# Reading a minibinder's interface with a cupin domain

The starting design is a 73-residue minibinder that lays two helices and their connecting loop against a bacterial cupin type-2 domain-containing protein.

Target: MHDNEASATAPLQSFILTLPGPEVPYFPILSPPQSVTMRSGLVTLQMGGSVGEHSTKDNEEILVILEGAGEVEAAGYGRRPVKAGQVVFIPPATVHNVYNTDAAPLRYVFIVARAV

Starting design: QRKYSREELDRLFEIAAESFEEEIEEVPMATPEHHVQQAEQIVENFNMSPESAEYFMRKIRRYLRRRFGGRFR

A model of the two together, with the target as the first chain:
Amino acid sequence: MHDNEASATAPLQSFILTLPGPEVPYFPILSPPQSVTMRSGLVTLQMGGSVGEHSTKDNEEILVILEGAGEVEAAGYGRRPVKAGQVVFIPPATVHNVYNTDAAPLRYVFIVARAV
Amino acid sequence: QRKYSREELDRLFEIAAESFEEEIEEVPMATPEHHVQQAEQIVENFNMSPESAEYFMRKIRRYLRRRFGGRFR
Repeated sequence: MHDNEASATAPLQSFILTLPGPEVPYFPILSPPQSVTMRSGLVTLQMGGSVGEHSTKDNEEILVILEGAGEVEAAGYGRRPVKAGQVVFIPPATVHNVYNTDAAPLRYVFIVARAV
Repeated sequence: QRKYSREELDRLFEIAAESFEEEIEEVPMATPEHHVQQAEQIVENFNMSPESAEYFMRKIRRYLRRRFGGRFR
């Protein structure tokens, strides 16, 4: 038996965003219901900051490092340096954190999607 | 601008609330104002009529107030 086609969602729309400067600590880019599955945002960490330890759970994630340098820590992988121009992949069920170990702001976009 | 049924707005709200909970986990540093900003993007992306936007945003603000307590206006 099929679900009712009239359930909630309007057609999704394309859009363009301009990312703010480094004075903004977090800028949401998109999440459901704007998207089907993906969540994304821009994180700016000042010197000595971190995003906070958390798990990908049922999702997979990439980080696109836009500016600065720091470290990514991930279960089973360790704590590794990252810098602008690099992309980080974090598989499901992975506790991780991102640290700014440099003086300049560390800025990255995360994109998270349901793995299952 | 489109006028959405209450049922459609309730479903959009449920999806948005789930997204807020996932985002809180992903970015512990985010503030309630960031989540309100996200909700406003949803209103814009769905081209909601003023009446639909008011209903949706009222549910969003109530949810966030309950979730974050007295620090959120």

The first helix runs past target P32, P33, R39 and K57. The loop rests on target Y26 and F110, and the second helix follows the target from Y26 to Q34. All structures and binding effects here are model predictions, and experiments might show otherwise. Substitutions are always in the binder.

## A16I and Q37N

A16 in the first helix grazes target P32 and P33, while Q37 in the second rests on target F27 and P28. What happens when one grows and the other shortens?

The result is a large predicted loss. I16 reaches target P33, but binder L12 and I42 lose it, and N37 has no steady partner. Crowding and shortened reach could both contribute.

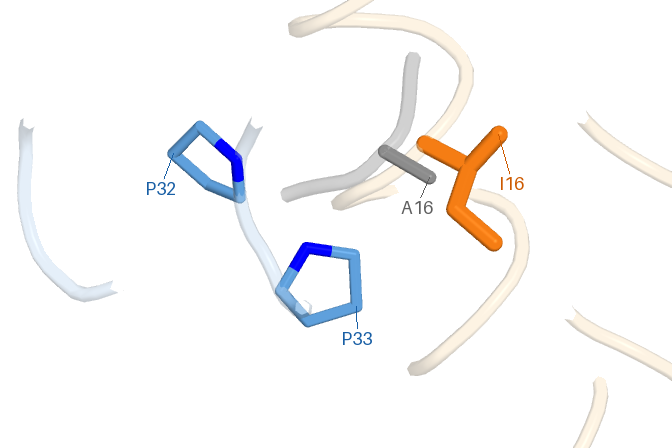
A16I beside target P32 and P33, with the old side chain gray, the new one orange and target residues blue. Here and below, any dashes link polar atoms that lie close in one sampled model; a bond that most other predictions lack is treated as absent in the text.

## H34N

H34, in the second helix, lies against target Y26 and hydrogen-bonds to its backbone. How does asparagine compare?

The modelled interaction gets stronger, and this design becomes the running best. N34 keeps both interactions, so the contacts do not explain the gain.

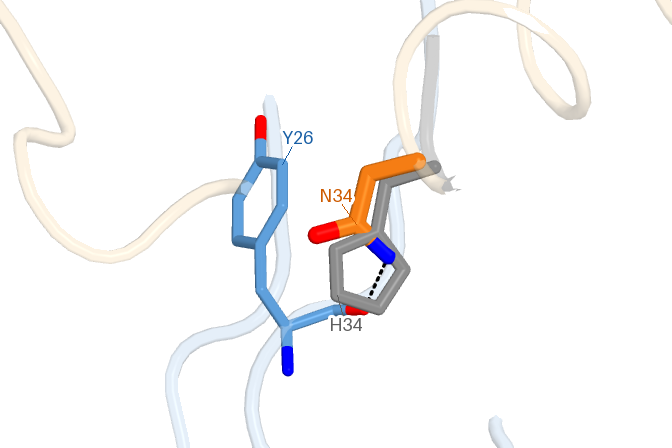
H34N beside target Y26.

## I15M, S19Q, V27M and Q38Y

I15 touches target P32 and P33, and S19 bonds to the P32 backbone. V27 meets target Y26 and F110, and Q38 target P28 and S31. What do longer or bulkier replacements do?

The design is predicted to bind more weakly. M27 and Y38 add contacts, but M15 and Q19 both leave target P32, and binder E22 loses its partners. Those losses may outweigh the additions.

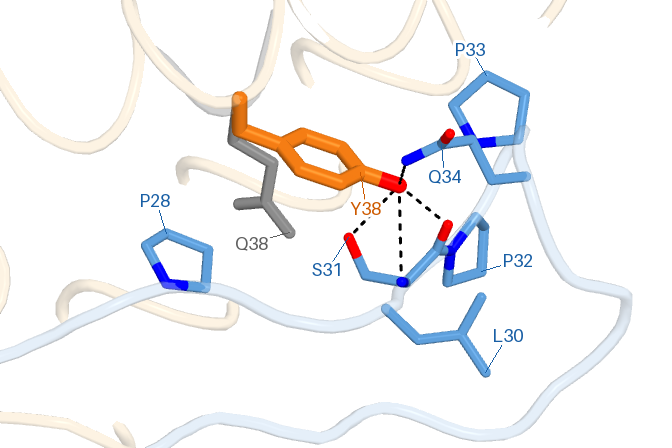
Q38Y among target P28 and L30 through Q34.

## S19V, E25K, P28V and A30L

S19 bonds to the target P32 backbone, and E25 pairs with target K57. In the loop, P28 touches target V51 and G52, and A30 target Y26. How does this combination fare?

It is far inferior by the score. V19 cannot make the side-chain hydrogen bond, V28 only brushes target V51, and L30 stays on target Y26. K25 has no steady contact, plausibly repelled by target K57, though no substitution is isolated.

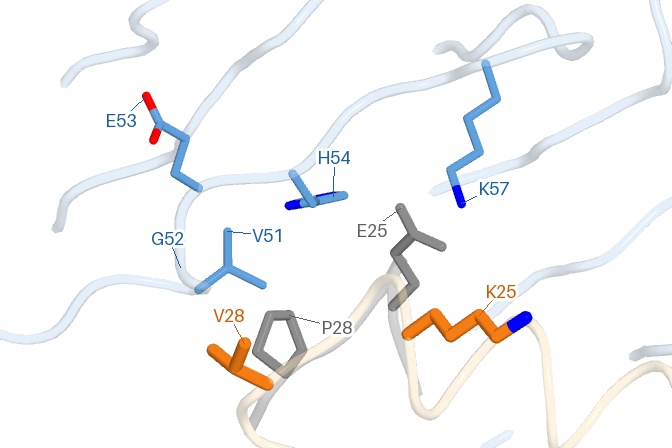
P28V and E25K near target V51 through H54 and K57.

## N45Q

N45, in the second helix, rests on target F15. Does a longer amide matter?

Predicted binding is about the same, and the running best stands. Q45 adds packing and a hydrogen bond to the backbone of target Q34, perhaps offset by binder F46 leaving target A10.

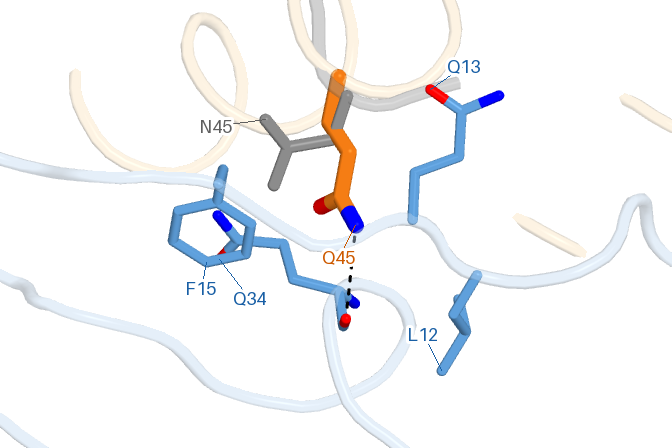
N45Q near target L12, Q13, F15 and Q34.

## E22V and N34M

E22 lies against target R39 and pairs with target K57, while N34 bonds to the target Y26 backbone. What if both become nonpolar?

The modelled interaction gets much weaker. V22 still touches target R39, and M34 covers target P25 and Y26, but the salt bridge and hydrogen bond disappear. Packing apparently fails to replace them, although either substitution could dominate.

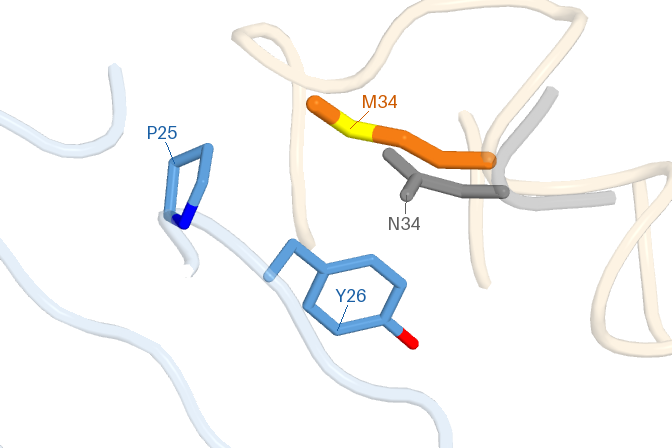
N34M beside target P25 and Y26.

## E8V

E8, early in the first helix, touches target A8. What does removing its charge do?

The prediction is essentially unchanged. V8 makes the same contact, suggesting that the charge contributes little.

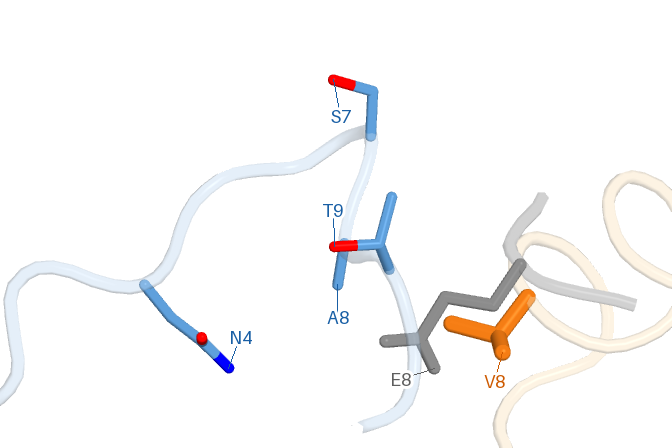
E8V near target N4, S7, A8 and T9.

## I15A

I15 spans target P32 and P33. How does a single methyl group compare?

This is a predicted loss. A15 touches only target P33, so covering both proline rings with nonpolar surface probably matters.

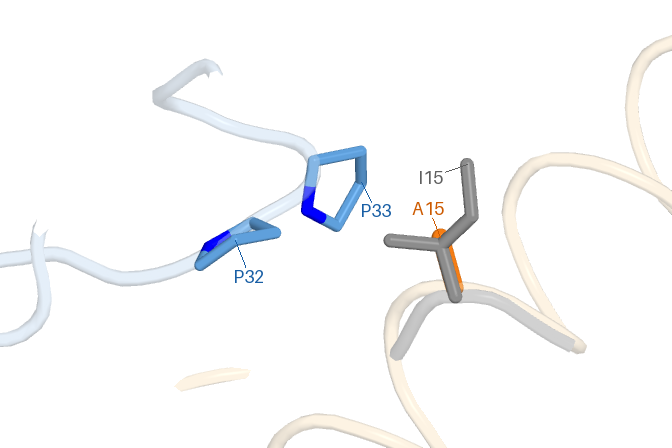
I15A beside target P32 and P33.

## R2K, F20W, Q41R and N45Q

R2 grazes target A10, and F20 has no steady partner. Q41 only skims target F27 through I29 and Q34 in the running best, while N45 touches target F15. What follows from changing them together?

The design is predicted to bind more tightly and becomes the running best. R41 meets target L17 and bonds to the backbone of target P28 and I29, while Q45 adds a bond to target Q34. K2 and W20 make only glancing contacts. The new bonds may help, but N45Q alone is neutral, and no single substitution can take the credit.

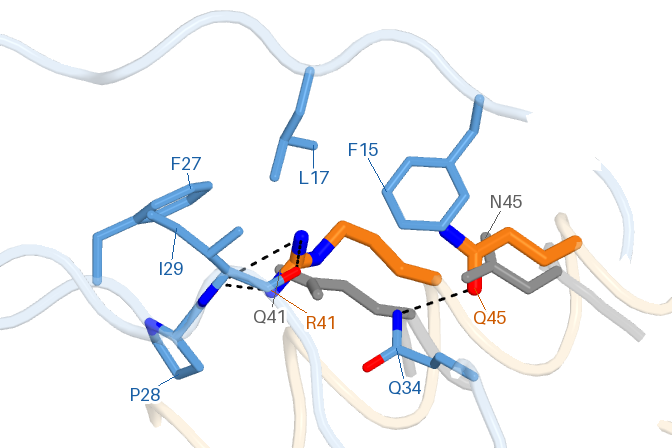
Q41R and N45Q near target F15, L17, F27 through I29 and Q34.

## Q38L

Q38, in the second helix, rests on target P28 and hydrogen-bonds to target S31 and Q34. What does similarly sized leucine do?

The modelled interaction weakens. L38 keeps the proline contact but forms neither bond, suggesting that this pocket favors a polar tip.

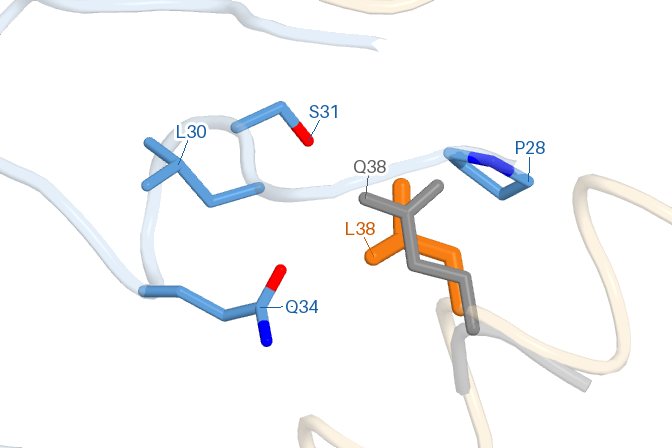
Q38L among target P28, L30, S31 and Q34.

## Q38Y and R41M

Q38 bonds to target S31 and Q34, and R41 to the backbone of target P28 and I29. How do tyrosine and methionine compare?

The pair is inferior by the score. Y38 bonds to target Y26 and the S40 backbone instead, while M41 touches target L17, I29 and Q34 without hydrogen bonding. The new partners seem not to compensate for the old.

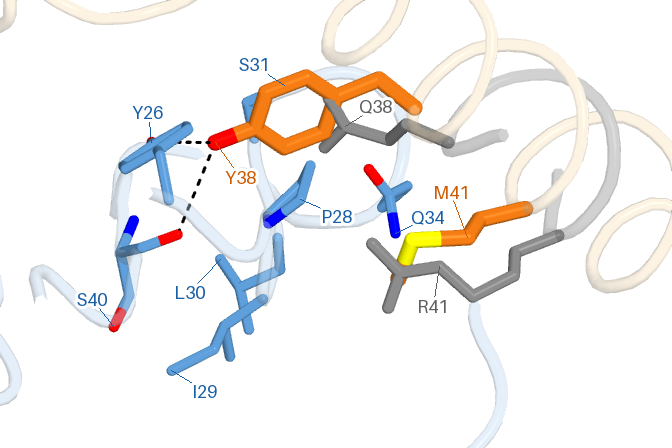
Q38Y and R41M near target Y26, P28 through S31, Q34 and S40.

## E23T and H35F

E23, in the first helix, both touches and hydrogen-bonds to target Y26. H35 has no steady target contact. What do these substitutions bring?

They bring a predicted gain and are carried into the running best. T23 stays against target Y26 and bonds to target R39, while F35 remains without a partner. Threonine's small polar side chain may suit the site, but an indirect effect of F35 cannot be excluded.

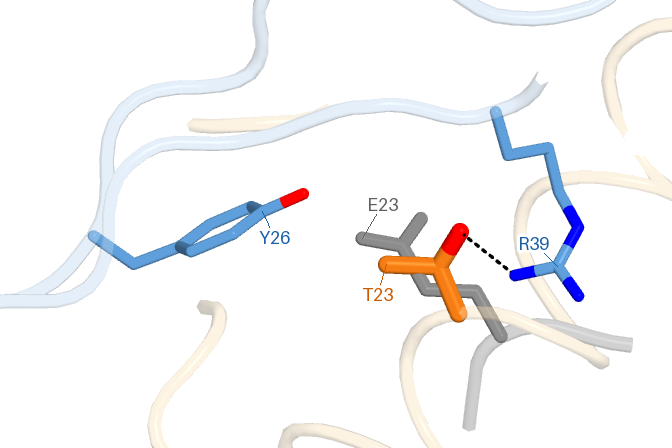
E23T beside target Y26 and R39.

## Q45S

Q45 touches target F15 and Q34 and bonds to the backbone of target Q13 and Q34. Does shortening it matter?

The score hardly moves, so Q45 stays. S45 retains only a bond to target Q34, suggesting that the other contacts add little.

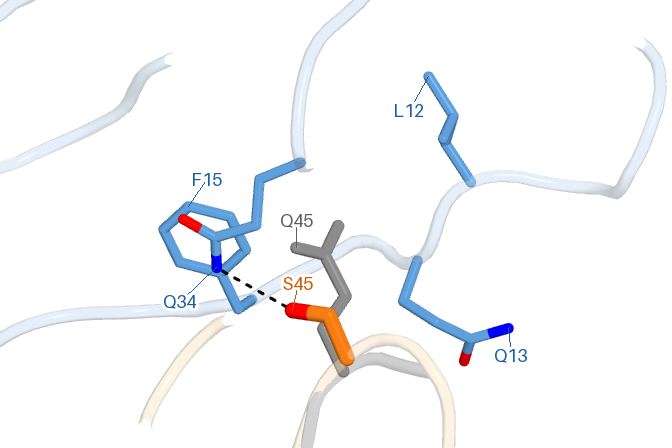
Q45S near target L12, Q13, F15 and Q34.

## R11Y and M29Q

R11 has no steady partner, while M29 in the loop nestles against target P25, V43 and L45. What is their combined replacement worth?

Predicted binding stays level, and neither substitution is kept. Y11 meets target E5 and A6, while Q29 shifts to target V51 and bonds to the target S50 backbone. These contacts may balance the lost hydrophobic packing.

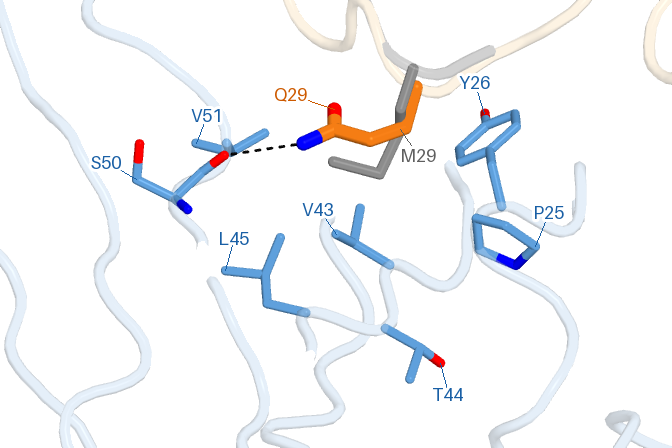
M29Q near target P25, Y26, V43 through L45, S50 and V51.

## E25Q

E25 forms a salt bridge with target K57. How does its neutral counterpart fare?

The modelled interaction holds steady, and E25 stays. Q25 hydrogen-bonds to the same lysine, so a polar partner appears sufficient.

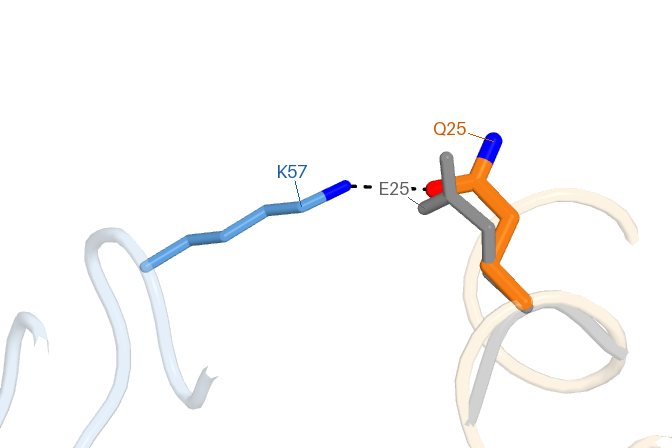
E25Q beside target K57.

## L12W, T23Y, Q38V and I42G

L12 touches target P33, and I42 target P33 and Q34. T23 meets target Y26 and R39, and Q38 target P28, S31 and Q34. What does redistributing their bulk do?

The design is predicted to bind far more weakly. Y23 gains many contacts, but W12 moves to target P11, G42 leaves target P33, and V38 lacks glutamine's bonds. Uncovering the proline and losing those bonds are plausible causes, and glycine may also destabilize the helix.

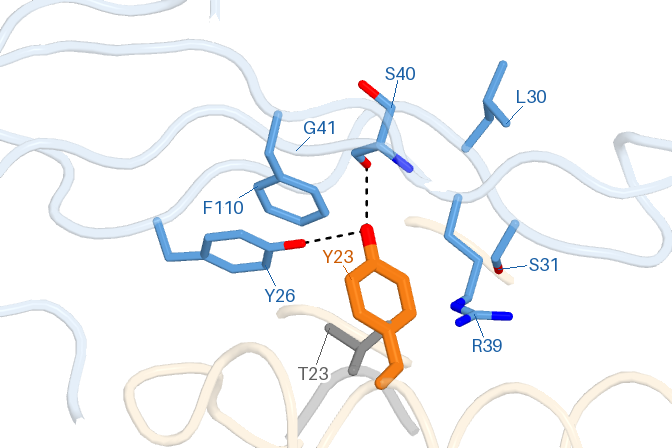
T23Y among target Y26, L30, S31, R39 through G41 and F110.

## R41Q

R41 touches target L17 and bonds to the backbone of target P28 and I29. What happens when glutamine returns?

There is no clear predicted gain or loss, and R41 stays. Q41 makes only glancing contacts, while binder W20 gains a bond to target S31. Arginine's bonds therefore seem dispensable in this setting.

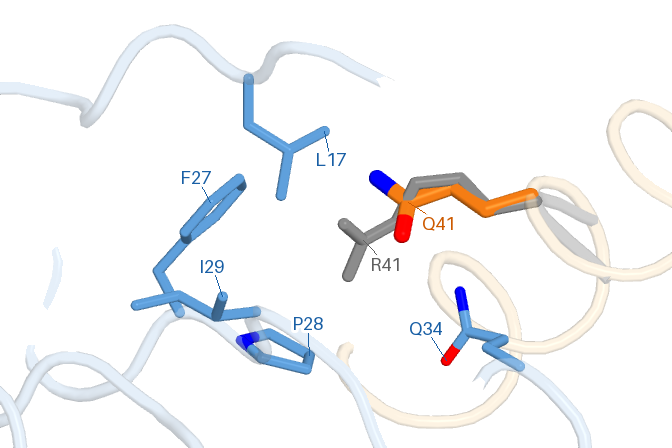
R41Q near target L17, F27 through I29 and Q34.

## What this target wants

The best design overall carries R2K, F20W, E23T, H34N, H35F, Q41R and N45Q. It is far superior to the start by the score, and its interface is confidently modelled.

Final design: QKKYSREELDRLFEIAAESWEETIEEVPMATPENFVQQAERIVEQFNMSPESAEYFMRKIRRYLRRRFGGRFR

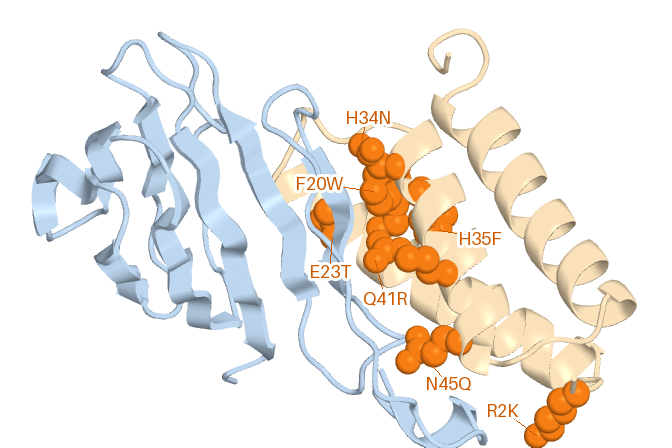
The final complex, with the target pale blue, the binder pale orange and side chains that differ from the start as orange spheres.

The predictions favor nonpolar cover for target P32 and P33, supplied by binder L12, I15, I42 and F46, with I15 the only one tested alone. They favor asparagine at binder position 34, bonding to the target Y26 backbone, and glutamine at 38, reaching target S31 and Q34.

Binder V27 and A30 also lie on target Y26. Binder T23, favored together with F35, joins acidic E22 and E26 around target R39. Other positions look more forgiving: 8 accepts valine, 25 and 41 accept glutamine, and 45 accepts several polar side chains.

The predictions argue against trimming I15 to alanine or replacing Q38 with a nonpolar residue. On weaker evidence from combined substitutions, they also discourage tyrosine at 38, lysine facing target K57, and exchanging the polar groups at 22 and 34 for packing alone.